User: How can a nanobody grip a largely helical surface where exposed leucines and valines are bordered by acidic side chains? The target is the chaperone modulatory protein CbpM from Betaproteobacteria.

Target sequence: MSEHEIKTQFTLEELARLCAVEQEWVVHHVEEGLLIAAAGEPRFTVTTLVRARRIRQIERDYDAVPELAALVADLLEELDARRSHSR

Starting nanobody: QVQLQESGGGLVQAGGSLRLSCAASGNISGVVVMGWYRQAPGKEREFVAGISILRTSYADSVKGRFTISRDNAKNTVYLQMNSLKPEDTAVYYCAAIDLEDVARYWGQGTQVTVSS

Predicted starting complex, target first:
């Protein structure tokens, strides 16, 4: 039953839909080096999906351009990594 | 509230250099990212450079010519602009992102004019 499979990769269309953005938004962020795309299809990982949603939220919440939103996203990713080490 | 004050703009010949400063004051404990934008007449505002405790970021058009840096003791961010071109003519704005206020702050801007 295929609906129990864990989805680990996403197409451009799927990523854009899950982030509630236009595909052009995703393309722009890849071109600027803010998101990582693999060669070929499908192009995006779960890690990229999580990052993309965060960048979009920061752009919206702070009225921030993509490059500044990515700097904030980097800081938040560092905080998440530190919380994962709590004992 | 965060207040940002830019300085260091002016008129310079192509190939010259300027250093812009942005001093942050007020309740700055939540400010985690600062950066520079510019806007030429009739154009959209564009990103120039940004800095956090983790790294810096630059627009492709300024890489290798501009350097952003930070003086934590003075709560001031600098933009060193070398090898200036007429295309760099714009009003330069400082920006700050404050995670405690969930807000982005702007300065009033400083004019940079690069003559041929």
């Amino acid at each position: 039953m295929s609906e129990h499979e864990i989805k680990t990769q996403f197409t451009l269309e799927e990523l854009a839909r899950l982030c509630a953005v236009e595909q052009e938004w995703v393309v722009h962020h890849v071109e600027e080096g803010l998101l990582i795309a693999a060669a070929g299809e499908p192009r995006f990982t779960v890690t990229t999906l999580v990052r993309a949603r965060r960048i979009r939220q920061i752009e919206r919440d702070y009225d921030a351009v993509p490059e500044l939103a990515a700097l904030v996203a980097d800081l938040l990713e560092e905080l998440d990594a530190r919380r994962s080490h709590s004992r | 509230q965060v207040q940002l004050q830019e300085s260091g703009g002016g008129l310079v010949q192509a190939g010259g250099s300027l250093r812009l400063s942005c001093a942050a004051s007020g309740n700055i404990s939540g400010v985690v990212v600062m950066g520079w934008y510019r806007q030429a007449p009739g154009k959209e505002r564009e990103f120039v450079a940004g800095i956090s405790i983790l790294r810096t970021s630059y627009a492709d058009s300024v890489k290798g010519r501009f350097t952003i840096s930070r003086d934590n003791a003075k709560n001031t961010v600098y933009l060193q602009m070398n090898s200036l071109k007429p295309e760099d003519t714009a009003v330069y704005y400082c920006a700050a992102i404050d995670l405690e206020d969930v807000a982005r702050y702007w300065g009033q801007g400083t004019q940079v004019t690069v003559s041929s």

Advisor: It has to cover the nonpolar patch while leaving the charged groups water or polar partners. All structures and outcomes here are computed predictions, and none is confirmed by experiment. Numbering is sequential along each chain, with no antibody scheme.

User: The first trial is p.Asp98Thr, in CDR3, where the aspartate only grazes target Tyr62. What happens?

Advisor: The design ranks lower than the start, and its pose is uncertain. So faint a contact does not explain the drop.

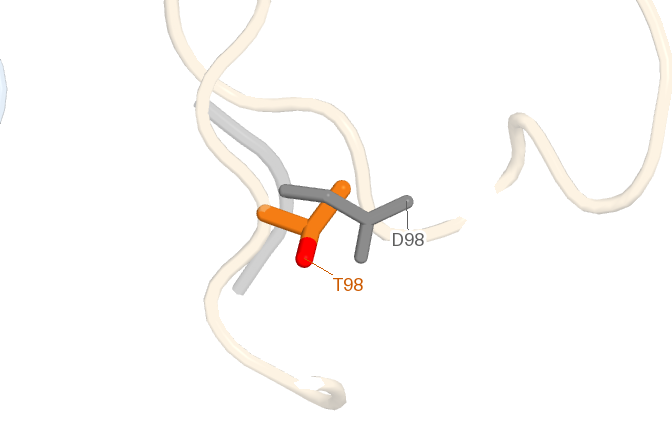
Binder p.Asp98Thr has the old side chain in gray and the new in orange, with target residues, otherwise blue, too distant to draw. Only one of the repeated predictions is pictured each time, with dashes for its possible hydrogen bonds; a bond that most other predictions lack is treated as absent in the text.

User: In CDR3, Ile97 rests against target Tyr62, Leu68 and Val72. What about p.Ile97Val?

Advisor: It ranks lower than the start, with no reliable placement. Valine is one carbon smaller and may fill this hydrophobic patch less well.

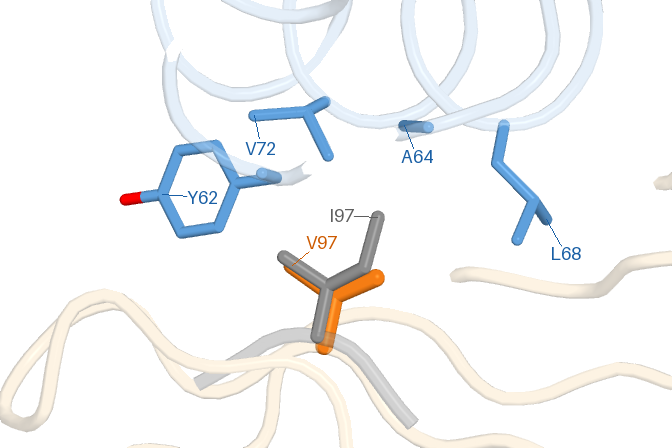
Binder p.Ile97Val is shown with target Tyr62, Ala64, Leu68 and Val72.

User: And p.Arg55Gln? This CDR2 arginine lies against target Leu71 and forms a salt bridge with Asp74, but also sits near the target's positive Arg51.

Advisor: That ranks far lower, so the start remains the running best. No dependable pose emerges. Neutral glutamine cannot form the salt bridge, which probably outweighs any relief from repulsion.

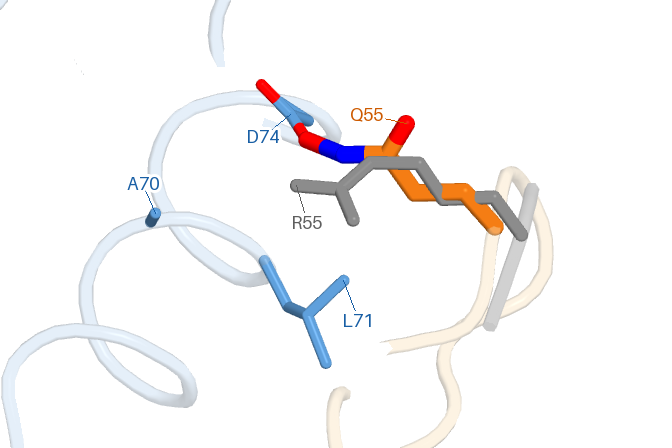
Binder p.Arg55Gln is shown with target Ala70, Leu71 and Asp74.

User: Val102 in CDR3 contacts target Tyr62. How does p.Val102Arg fare?

Advisor: It ranks higher and becomes the running best. The arginine only brushes target Asp61 and Tyr62 in this model, but a long, positive side chain plausibly suits that acidic edge.

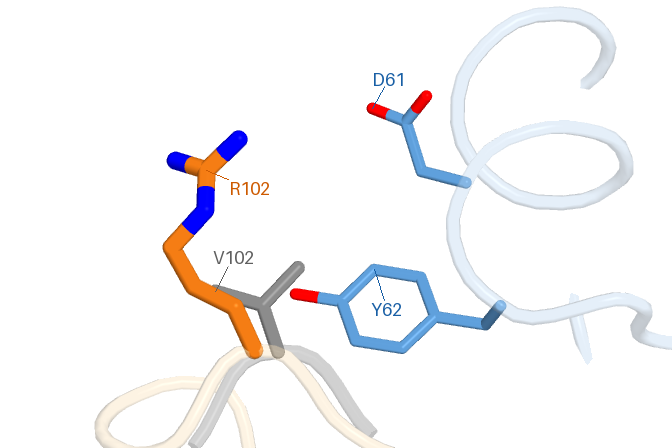
Binder p.Val102Arg is shown with target Asp61 and Tyr62.

User: With that arginine in place, what does p.Ile97Val do? The isoleucine still meets target Tyr62, Leu68 and Val72.

Advisor: The result ranks lower than the running best. Valine reaches the same residues, which suggests that snugness matters even when the partners stay the same.

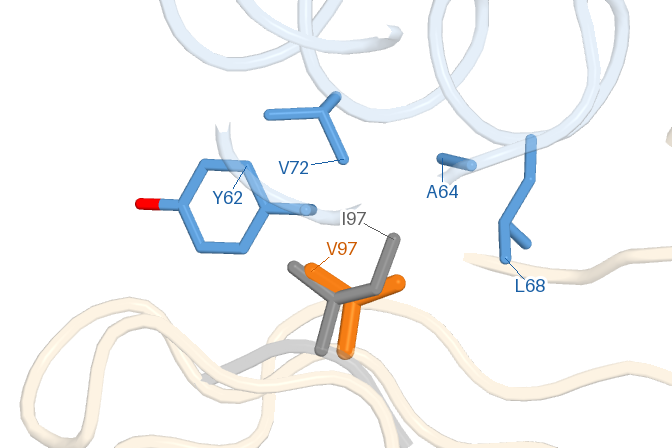
Binder p.Ile97Val, in the Arg102 background, is shown with target Tyr62, Ala64, Leu68 and Val72.

User: In CDR2, Leu54 lies along target Asp74, Leu75 and Glu78. What follows from p.Leu54Val?

Advisor: The ranking is about level, and leucine stays. Valine keeps those partners, while binder Val33 gains target Leu68 and binder Ser52 loses target Leu75. Either aliphatic side chain seems adequate here.

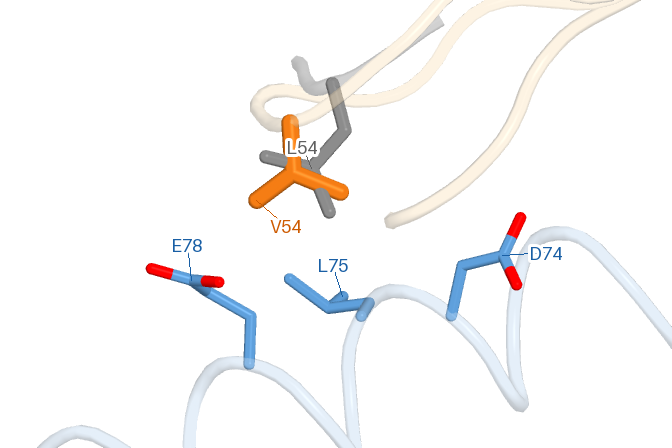
Binder p.Leu54Val is shown with target Asp74, Leu75 and Glu78.

User: What about p.Gly50Met, where the CDR2 glycine just skims target Leu68 and Leu71?

Advisor: This trial ranks far lower, and the binder cannot be placed with confidence. Although methionine suits leucines chemically, there may be no room for it.

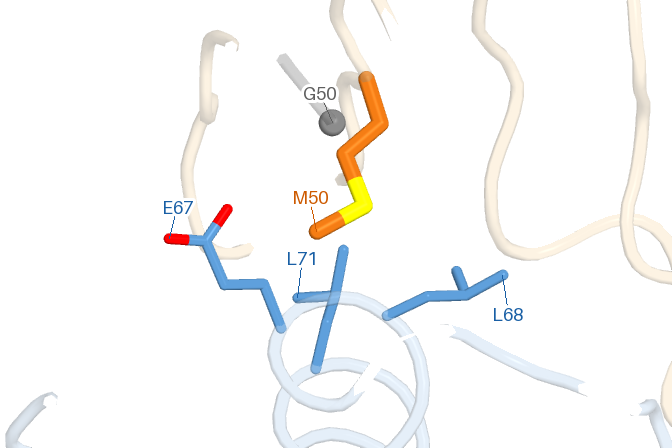
Binder p.Gly50Met is shown with target Glu67, Leu68 and Leu71.

User: Ser57, also in CDR2, touches target Leu71. How does p.Ser57Leu compare?

Advisor: It ranks higher and joins Arg102 in the running best. The leucine lies against target Glu67, perhaps covering the nonpolar stem of that side chain. Binder Val33 also gains target Leu68, while binder Phe47 loses target Val65 and Leu68, so the benefit may involve wider repacking.

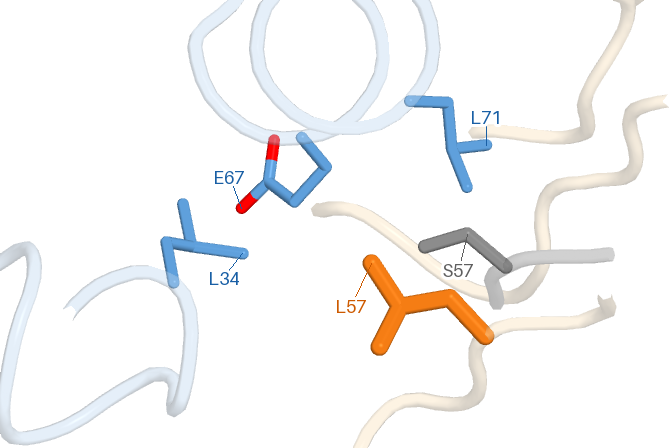
Binder p.Ser57Leu is shown with target Leu34, Glu67 and Leu71.

User: Leu99 in CDR3 now leans on target Tyr62. What does p.Leu99Ala do?

Advisor: The design ranks lower. Alanine scarcely reaches target Tyr62 and Leu76, and binder Tyr37 loses target Val65 and Leu68 amid other shifts. A methyl group is probably too small to support the aromatic ring.

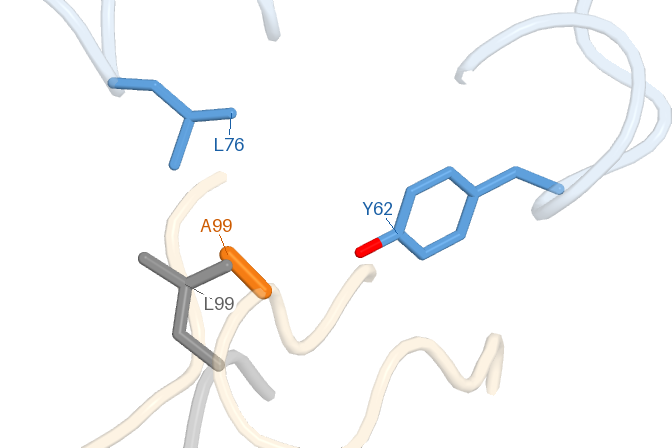
Binder p.Leu99Ala is shown with target Tyr62 and Leu76, the old binder overlaid on the new pose.

User: And p.Ile51Met, at a CDR2 residue in marginal contact with target Leu71?

Advisor: The ranking hardly moves, so isoleucine stays. Methionine's contact is just as marginal, suggesting that neither contributes much directly.

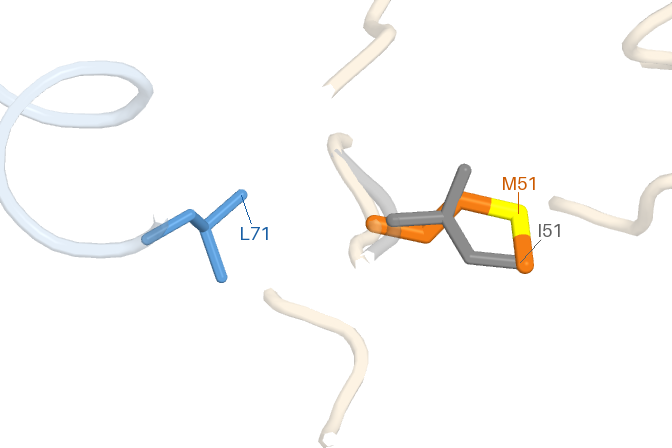
Binder p.Ile51Met is shown with target Leu71.

User: Ile53 in the same loop only grazes target Leu75. What comes of p.Ile53Val?

Advisor: It roughly ties with the running best and is not kept. Valine grazes the same leucine, so the missing carbon probably does little at the interface.

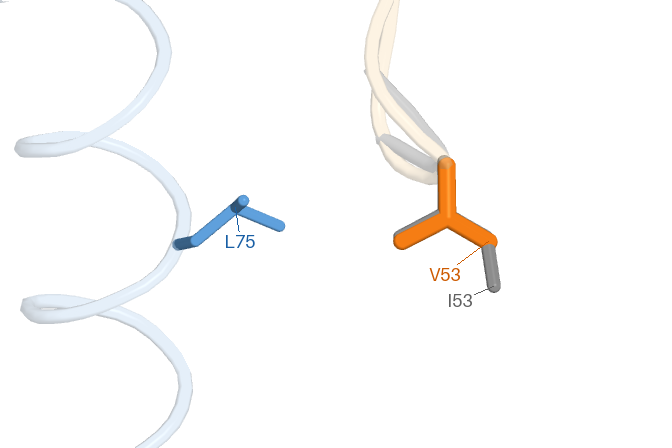
Binder p.Ile53Val is shown with target Leu75.

User: In CDR1, Gly35 lightly touches target Leu68. How does p.Gly35Ala fare?

Advisor: It ranks far lower. Alanine's contact remains faint, but binder Arg102 loses its packing against target Tyr62, while binder Phe47 and Arg104 gain contacts. The methyl might disturb the nanobody's own packing or its seating, though the contacts do not explain so large a drop.

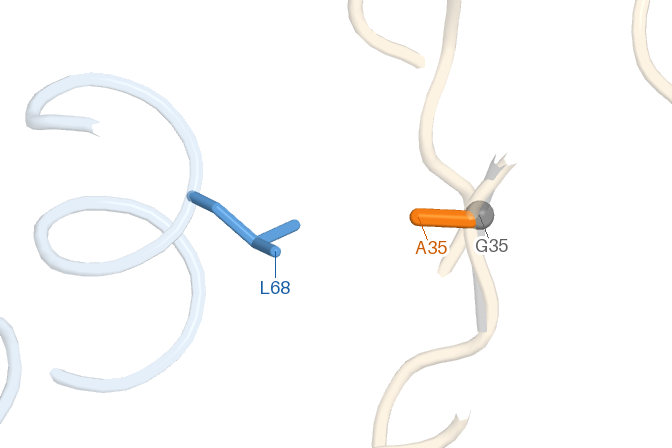
Binder p.Gly35Ala is shown with target Leu68, the old binder overlaid on the new pose.

User: What about p.Gly50Asp? In the running best, this glycine just skims target Leu71.

Advisor: Aspartate ranks lower. It brushes target Leu68 and Leu71, while binder Val33 loses target Leu68 and Val72, among other changes. Crowding may be responsible, along with the cost of stripping water from a carboxylate beside leucines.

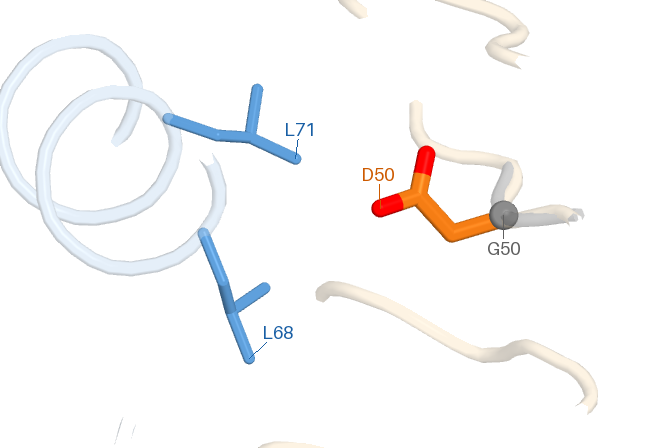
Binder p.Gly50Asp is shown with target Leu68 and Leu71, the old binder overlaid on the new pose.

User: Binder Arg102 now forms a salt bridge with target Asp61 and rests on Tyr62. What does p.Arg102Lys change?

Advisor: The two rank about equally, and arginine stays. Lysine keeps the tyrosine contact without the salt bridge, so length and positive charge may matter more than that particular pairing.

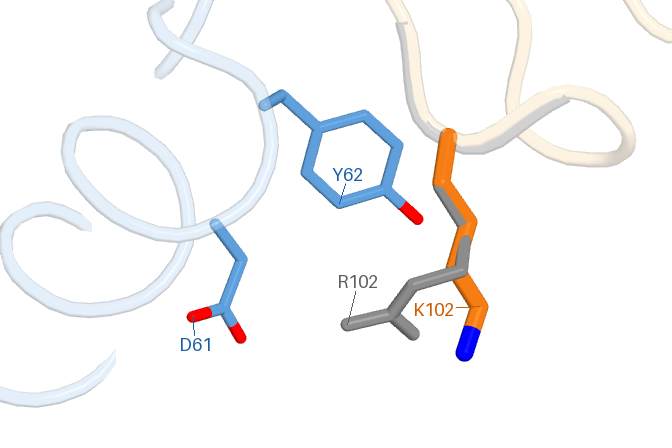
Binder p.Arg102Lys is shown with target Asp61 and Tyr62.

User: And p.Gly50Glu, at the glycine that skims target Leu71?

Advisor: It ranks lower than the running best. Glutamate lies against target Leu68, but binder Tyr37 loses that leucine and target Val65. Methionine, aspartate and glutamate all rank below glycine, pointing to limited space as the likely shared problem.

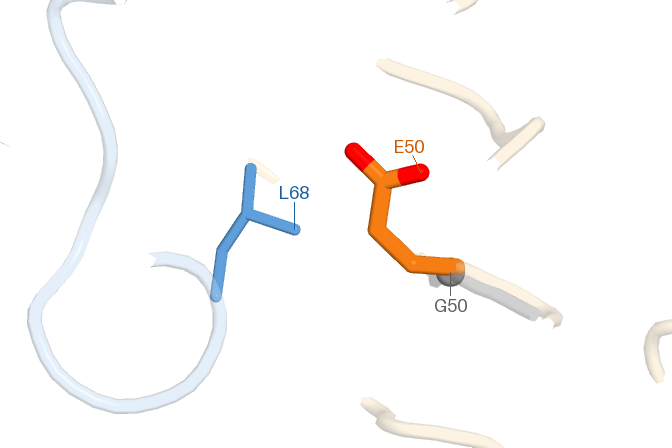
Binder p.Gly50Glu is shown with target Leu68, the old binder overlaid on the new pose.

User: How does p.Leu99Trp fare, replacing the leucine that leans on target Tyr62?

Advisor: The design ranks far lower. Tryptophan reaches target Ile58, Tyr62 and Leu76, but contacts rearrange elsewhere, with binder Val33 losing target Val72 and binder Tyr37 losing target Val65. Since alanine also ranks lower, a medium-sized side chain seems to seat the binder best.

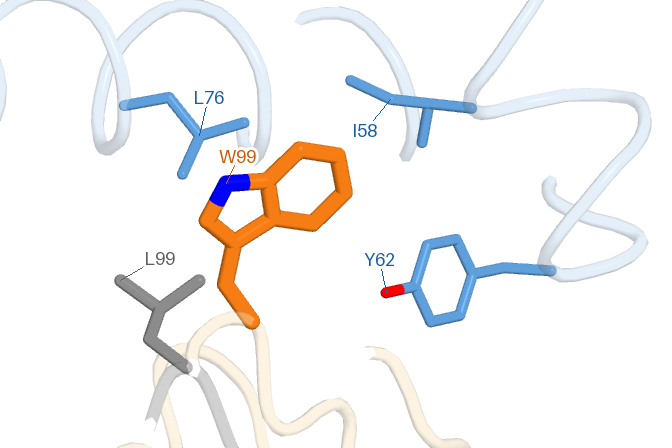
Binder p.Leu99Trp is shown with target Ile58, Tyr62 and Leu76, the old binder overlaid on the new pose.

User: Arg104 in CDR3 lies against target Asp63, forming a salt bridge and a hydrogen bond to its backbone. What happens with p.Arg104Ser?

Advisor: It ranks far higher and becomes the running best. Serine hydrogen-bonds to the backbone of target Tyr62 and Asp63, and its own backbone bonds to that of Tyr62. Binder Tyr37 also gains target Glu67. The smaller residue probably lets the main chains approach, which may be worth more than a flexible salt bridge.

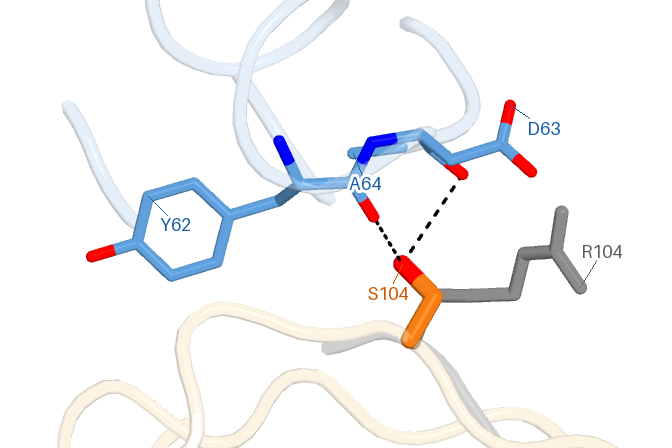
Binder p.Arg104Ser is shown with target Tyr62, Asp63 and Ala64.

User: Which design is best overall?

Advisor: The one combining p.Ser57Leu, p.Val102Arg and p.Arg104Ser. It ranks far higher than the start, and its interface is predicted with confidence.

Final nanobody: QVQLQESGGGLVQAGGSLRLSCAASGNISGVVVMGWYRQAPGKEREFVAGISILRTLYADSVKGRFTISRDNAKNTVYLQMNSLKPEDTAVYYCAAIDLEDRASYWGQGTQVTVSS

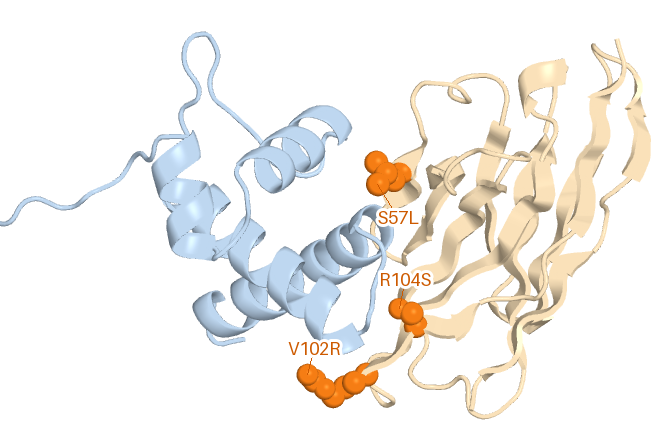
The whole final complex has the target in pale blue and the binder in pale orange, with side chains that differ from the start as orange spheres.

User: What does this target want from a binder?

Advisor: The predictions favor a closely fitted hydrophobic center. Binder Val33 and Ile97 cover target Leu68 and Val72, binder Val32 and Leu54 meet target Leu75, and binder Leu99 rests on target Tyr62. Leucine is preferred to serine at binder position 57, where it joins framework Tyr37 and Phe47 around target Glu67.

At the rim, they favor binder Arg55 opposite target Asp74, arginine or lysine at binder position 102 near target Asp61, and a small serine at binder position 104 to hydrogen-bond with the target's backbone. Charge pairing thus needs judging site by site.

The conservative substitutions tried at binder positions 51, 53 and 54 make little difference. The predictions disfavor adding side chains at binder Gly35 or Gly50, neutralizing Arg55, shortening Ile97, exchanging Asp98 for threonine, and making Leu99 much smaller or larger.